The target is ribokinase-like isoform X1 from Leptinotarsa decemlineata.

Target sequence: MSHSEIVVVGSCMIDFVSYAPRLPNVGETIHGKEFVTNFGGKGANQCVAAAKLGGKTALVARVGDDVWGPKYVHNLNKEQVNTQNIKSTDNTSTGVAQIIVSEKGENQIVIVAGANGKLSVEDVEEAQNSITNAKVLVVQLETSEQVAIRAIQFCRGRR

Starting binder: SDPLTLIITEEDGKYKLKVMKDDEKIVYENLTKEELIELVKKYVKENDDVIIIIFAESIVIPILILVNDDDDDDDDDDDDKRIIIINKNLGSSR

Predicted complex (target, then binder):
Amino acid sequence: MSHSEIVVVGSCMIDFVSYAPRLPNVGETIHGKEFVTNFGGKGANQCVAAAKLGGKTALVARVGDDVWGPKYVHNLNKEQVNTQNIKSTDNTSTGVAQIIVSEKGENQIVIVAGANGKLSVEDVEEAQNSITNAKVLVVQLETSEQVAIRAIQFCRGRR
Amino acid sequence: SDPLTLIITEEDGKYKLKVMKDDEKIVYENLTKEELIELVKKYVKENDDVIIIIFAESIVIPILILVNDDDDDDDDDDDDKRIIIINKNLGSSR
Repeated sequence: MSHSEIVVVGSCMIDFVSYAPRLPNVGETIHGKEFVTNFGGKGANQCVAAAKLGGKTALVARVGDDVWGPKYVHNLNKEQVNTQNIKSTDNTSTGVAQIIVSEKGENQIVIVAGANGKLSVEDVEEAQNSITNAKVLVVQLETSEQVAIRAIQFCRGRR
Repeated sequence: SDPLTLIITEEDGKYKLKVMKDDEKIVYENLTKEELIELVKKYVKENDDVIIIIFAESIVIPILILVNDDDDDDDDDDDDKRIIIINKNLGSSR
């Protein structure tokens, strides 16, 4: 019946954040002060931000078949983001960012794309109806140019 | 008709907006965030097909909020309005 006005083709990431007095040197082990997990990722964050301001958003993305995949989708549903075009990816971990933050606000980040790296042209094609009916399409070129191009084609094509 | 293309970059804490349609180009430099948002709002309102290419991650969500906040329940002429936002930044996990 109703369709989302904003469709984002993008990413789902789990942020694993360790707060420490400073960044460790190569080979060093230091003790941190706190560990926090957050639901992150540019695509998902864009959807959540717009939804909090009343936008009708949908995310086209992939999550892993690990413990975090279902938790991520549940969180997006709670934030009223349409998740019908989010797929679980067999034998693949959900994307992660391992983040260390110092007391000075410095950070180091290691990103492992995980399931985000499996997002495909076929996934976009299966989301065709959502993308074609969107007023706003957001794409991320750094994930896959072919995926972004396919989504743009649907948005600019005939309805 | 040809889409209007907006290219947004950030330099030294300020923004640059390049506006392109057909063979014409207008460049705005040294914009504050507020000035940038006002200009983007103007161009999006005045054009049915807009492509926004963003090299500054800090402005992606503000632009998305701007385009989401249009008056789309009033559609004398805007059901054909389409905005494509292309984010060209390294992925973030926040």

Every structure and binding effect described here was computed, and however reasonable, none was measured.

The first round made the binder loop substitutions K81->E, L90->Q and R94->Q, and the calculation strongly disfavored them. The old side chains had only grazed the target, and the new ones did no more. The contacts do not explain so large a drop, and the starting design remained the current lead.

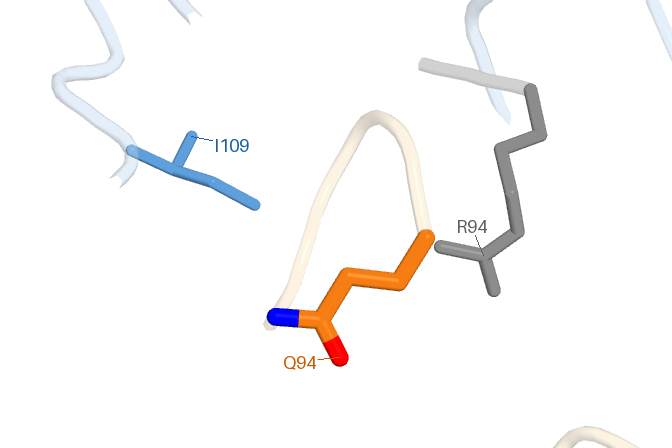
R94->Q near the target's I109, with the old binder laid onto the new pose; old side chains are gray, new ones orange and target residues blue. These views use one predicted model apiece and draw its polar contacts as dashes; a bond that most other predictions lack is treated as absent in the text.

With I61->M, D79->A and N87->G, the modelled interaction became much weaker. N87, in the binder's fifth strand, had paired its backbone with the target's V139 and L141 and hydrogen-bonded to Q140. Flexible glycine lost these bonds, perhaps fraying the strand. In the binder's second helix, M61 gave up packing on the target's Q46, and the pose shifted.

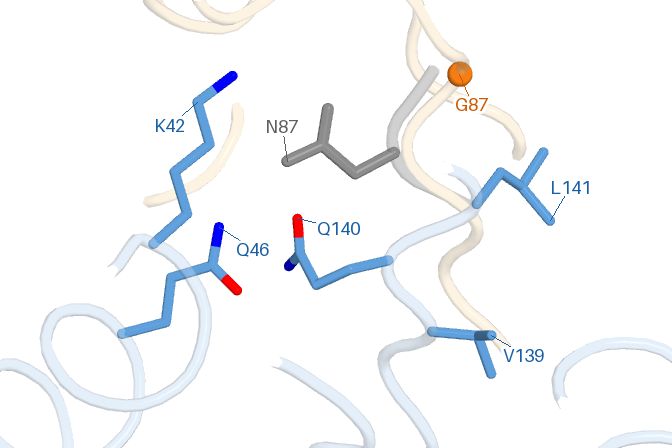
N87->G beside the target's K42, Q46, V139, Q140 and L141.

D49->E, I51->T and R82->K scored above the starting design and became the current lead. In the binder's fourth strand, T51 offered a hydroxyl where isoleucine had none and gained a hydrogen bond to the target's R156, while E49 made no lasting contact. In the fifth strand, K82 bonded to the target backbone at T132 and A134 instead of C155. Either polar change may have helped.

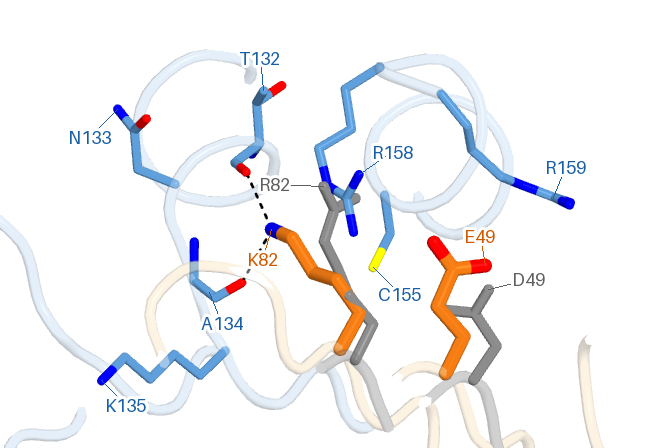
R82->K and D49->E near the target's T132, A134, C155 and R158.

The next round tried V60->I, D78->K and K82->R, which scored below the current lead. The binder's loop residue D78 had formed a salt bridge with the target's K135, which lysine could not replace. R82 kept the backbone bonds but approached the target's like-charged R158. Helical I60 packed on the target's Q46 as valine had, so charge seemed the likelier cause.

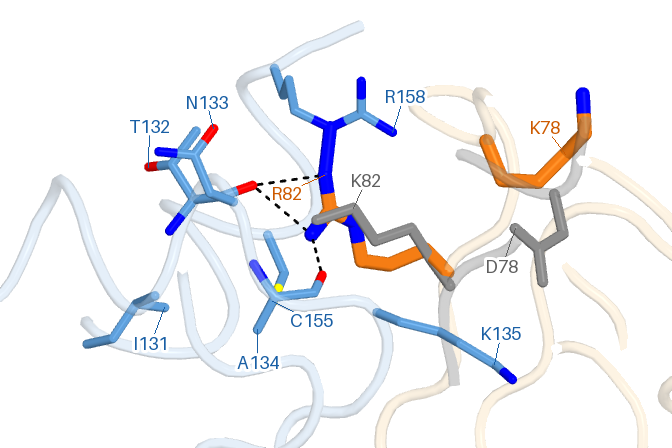
K82->R and D78->K near the target's T132, A134, K135 and R158.

The calculation favored I84->V, N87->D, L90->K and S92->Y, and all were carried forward as the current lead. D87 kept the strand pairing, while its carboxylate added a salt bridge to the target's K42 and a hydrogen bond to Q46. In the binder's tail, serine had hardly reached the target, but Y92 packed against its M13, D15, A97, I109 and I111 and hydrogen-bonded to D15 and the G41 backbone. V84 retained isoleucine's partners, and K90 lost packing on the target's L141. Positions 87 and 92 probably supplied the gain, though neither was tested alone.

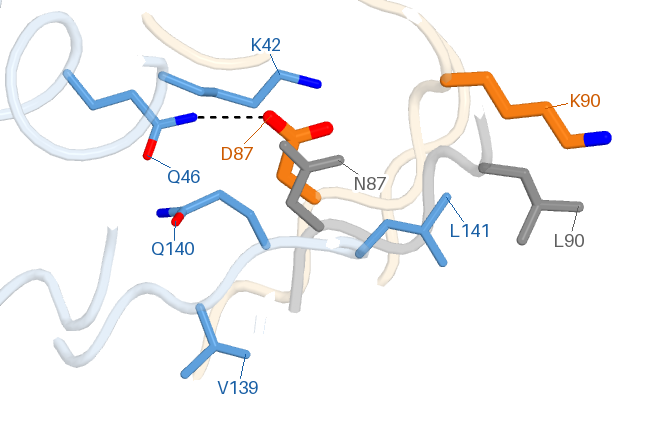
N87->D and L90->K beside the target's K42, Q46, Q140 and L141.

K81->M, I83->L, V84->I and D87->E scored far below the current lead. Binder strand residues 83 and 87 stayed paired, but glutamate lost the salt bridge to the target's K42, suggesting that length mattered as well as charge. The target's R156 also lost its contacts with binder positions 49, 50, 51 and 84.

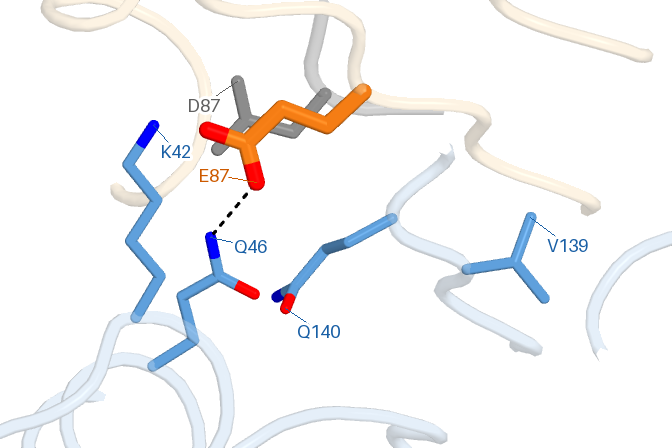
D87->E beside the target's K42, Q46, V139 and Q140.

After E57->D, I85->V and R94->L, the modelled interaction was weaker. The shorter D57, in the binder's second helix, no longer reached the target's K42. Strand residue V85 still packed on the target's V138 but left V136, while L94 rested on I99 as arginine had. Trimming side chains apparently cost useful reach.

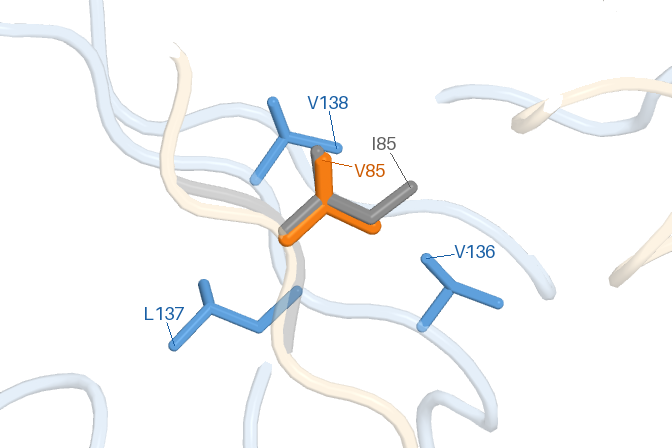
I85->V against the target's V136, L137 and V138.

V60->N, L64->M, V67->D and N68->K, spanning the binder's second helix and its end, were disfavored by the calculation. L64 had packed on the target's I6, A50 and V138, and V67 on V136; neither replacement held a contact. K68 gained a salt bridge with the target's E5, which seemingly could not offset the lost hydrophobic packing.

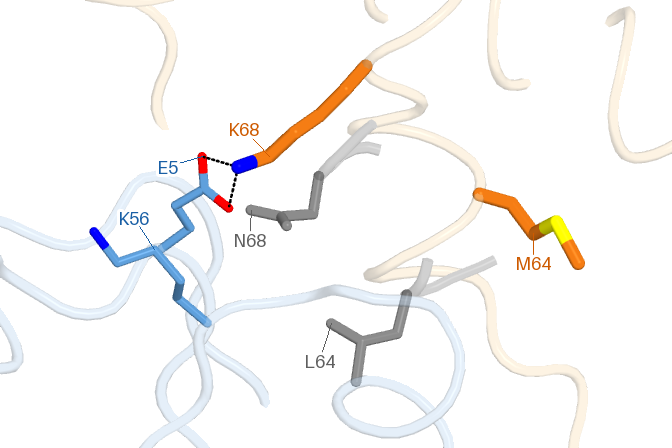
N68->K and L64->M with the target's E5 and K56, the old binder laid onto the new pose.

A round of V67->T, I85->L, D87->G and R94->D left the modelled interaction far weaker. Binder G87 preserved the backbone pairing but had no side chain for the target's K42, Q46 or Q140. T67 and L85 both loosened their hold on the target's V136, D94 left I99, and the pose moved, so several losses probably combined.

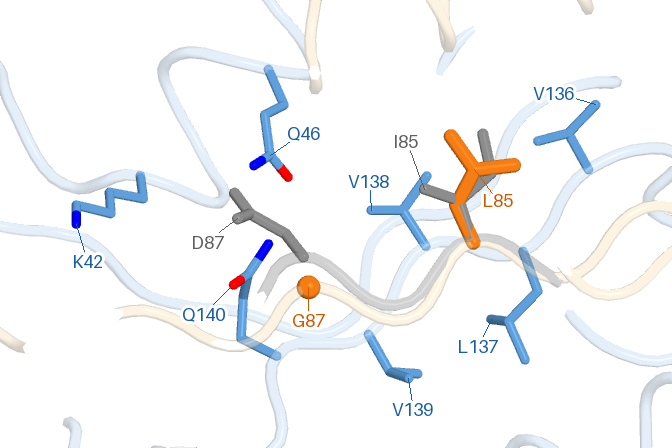
D87->G and I85->L near the target's K42, Q46, V136 and V138.

V50->E, V67->E, K82->E and D87->N were heavily disfavored. The binder's V67 had packed on the target's V136, V50 and K82 had bonded to R156, and D87 had paired its charge with K42. The variant could not be placed reliably, so which of these contacts survived was unknown.

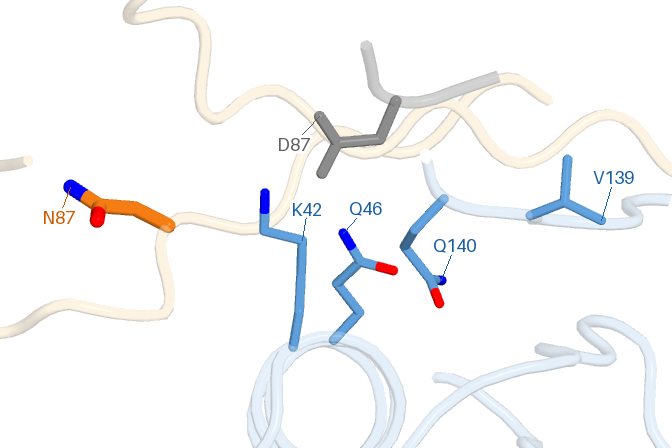
D87->N near the target's K42, Q46 and Q140, the variant laid onto the earlier pose.

Next came E57->L, V60->F, I86->F and Y92->F, scoring far below the current lead. Binder L57 lost the salt bridge to the target's K42, and F92, lacking tyrosine's hydroxyl, lost the hydrogen bonds to D15 and G41. The pose shifted, with F86 taking over the strand pairing to the target's V139 and L141. The added bulk may have pushed the strand out of register.

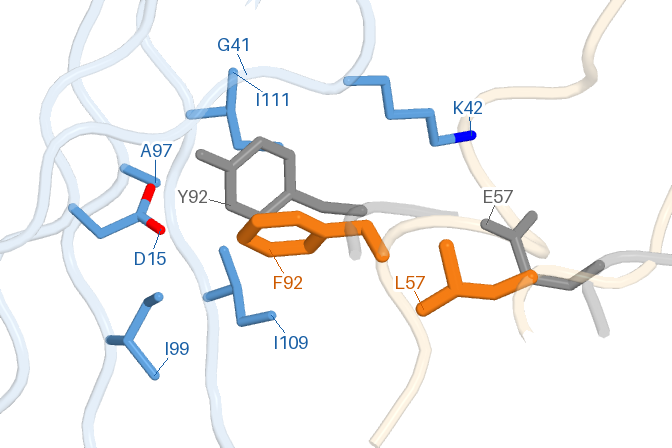
Y92->F and E57->L near the target's D15, G41, K42, I99 and I109.

The modelled interaction weakened with L64->V, I65->M and I83->W. In the binder's helix, the smaller V64 kept the target's I6 but lost A50 and V138, while M65 retained A50 and L53. Strand residue W83 added packing on the target's K135 and V136, although V67 lost its bond to K135. An underfilled site at position 64 was a plausible cause.

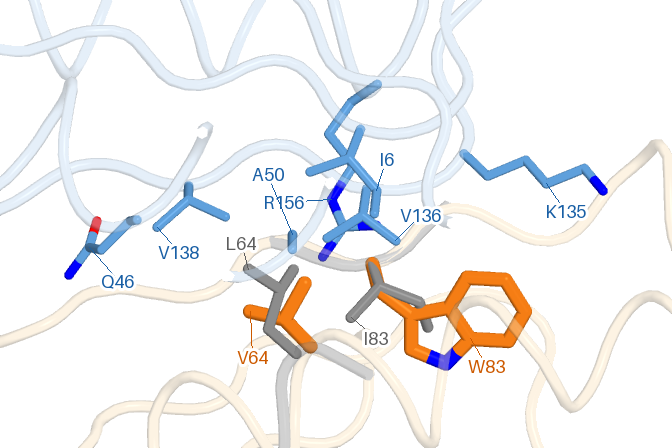
I83->W and L64->V among the target's I6, A50, K135, V136 and V138.

The calculation strongly disfavored P3->Y, E49->R, I61->W and I86->T. The binder's E49 had formed a salt bridge with the target's R158, where arginine now brought like charges together. Helical W61 lost its packing on the target's Q46 and A49, and strand residue T86 left V139. The binder adopted a different pose, which made individual effects hard to separate.

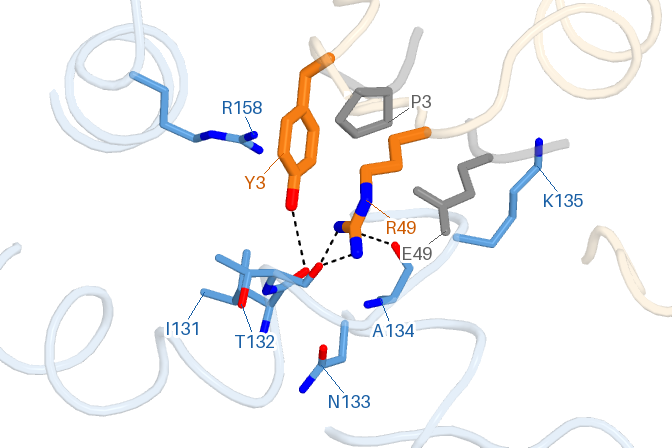
E49->R and P3->Y near the target's I131, T132, A134 and R158, the old binder laid onto the new pose.

P3->Y, V50->N, I85->L and N89->L also scored far below the current lead. In the binder, I85 had packed on the target's V136 and V138, and the backbones of V50 and N89 had bonded to R156 and K42, respectively. No dependable pose emerged to explain the drop.

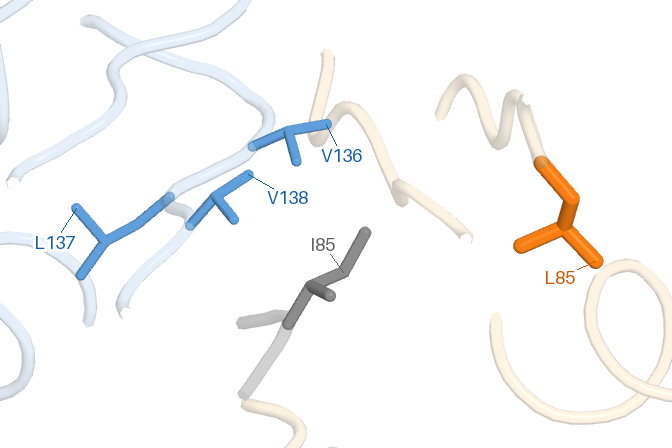
I85->L beside the target's V136, L137 and V138, the variant laid onto the earlier pose.

E38->K, E49->I and D70->I left the modelled interaction essentially unchanged and were not retained. Position 38, in the binder's first helix, stayed clear of the target. I49 still packed on the target's R156 without the R158 salt bridge, and loop residue I70 gained a backbone bond to K135. The bridge was apparently dispensable, or its loss was offset.

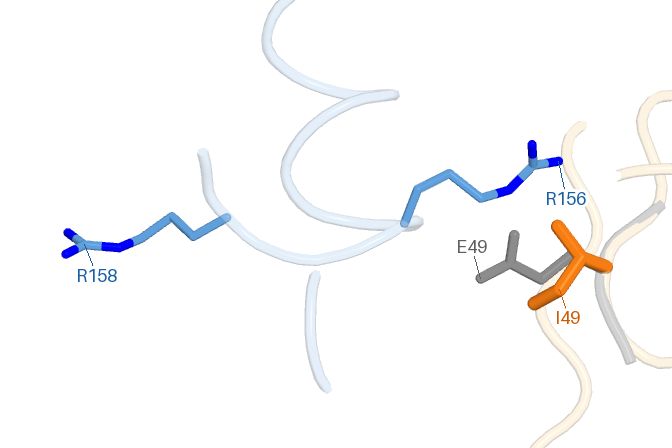
E49->I beside the target's R156 and R158.

N68->M, V84->L and G91->V scored about level with the current lead, which stood. Binder M68 traded a hydrogen bond to the target's E5 for wider packing on A50, L53 and G55. Strand residue L84 exchanged the target's C155 and R156 for L137, and loop residue V91 met E142. Losses at binder positions 61, 64 and 89 may have cancelled the gains.

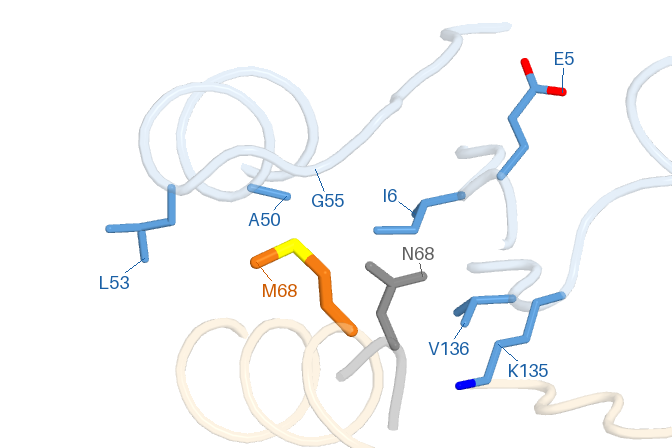
N68->M among the target's E5, I6, A50, L53 and G55.

The best design overall came from the fifth round and scored above the start, with a confidently predicted interface. It carried D49->E, I51->T, R82->K, I84->V, N87->D, L90->K and S92->Y.

Final binder: SDPLTLIITEEDGKYKLKVMKDDEKIVYENLTKEELIELVKKYVKENDEVTIIIFAESIVIPILILVNDDDDDDDDDDDDKKIVIIDKNKGYSR

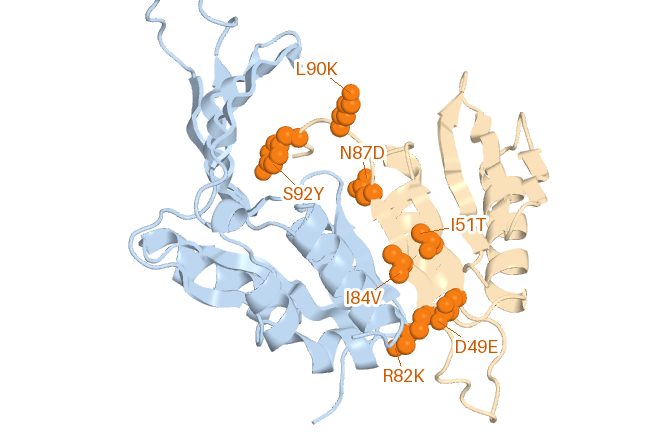
The whole complex, target pale blue and binder pale orange, with side chains that differ from the start as orange spheres.

Although the substitutions were always tested in groups, the predictions favor a binder whose residues 83 to 87 pair as a strand with the target's K135 to L141, with isoleucine at 85 and a moderate aliphatic side chain at 84. Alongside it, they favor a helix that presents I61, L64, I65 and V67 to the patch formed by the target's I6, A49, A50, L53, V136 and V138.

Around this core, the predictions prefer polar groups of the right length: binder D87 and E57 for the target's K42, T51 for R156, and K82 for the backbone at T132 and A134. Tyrosine at 92 supplies both a ring for packing and a hydroxyl for the target's D15 and G41. They argue against glycine or glutamate at 87, smaller side chains at 57, 64 or 85, polar residues at 67, aromatic bulk at 60, 61 or 86, and arginine close to the target's R158.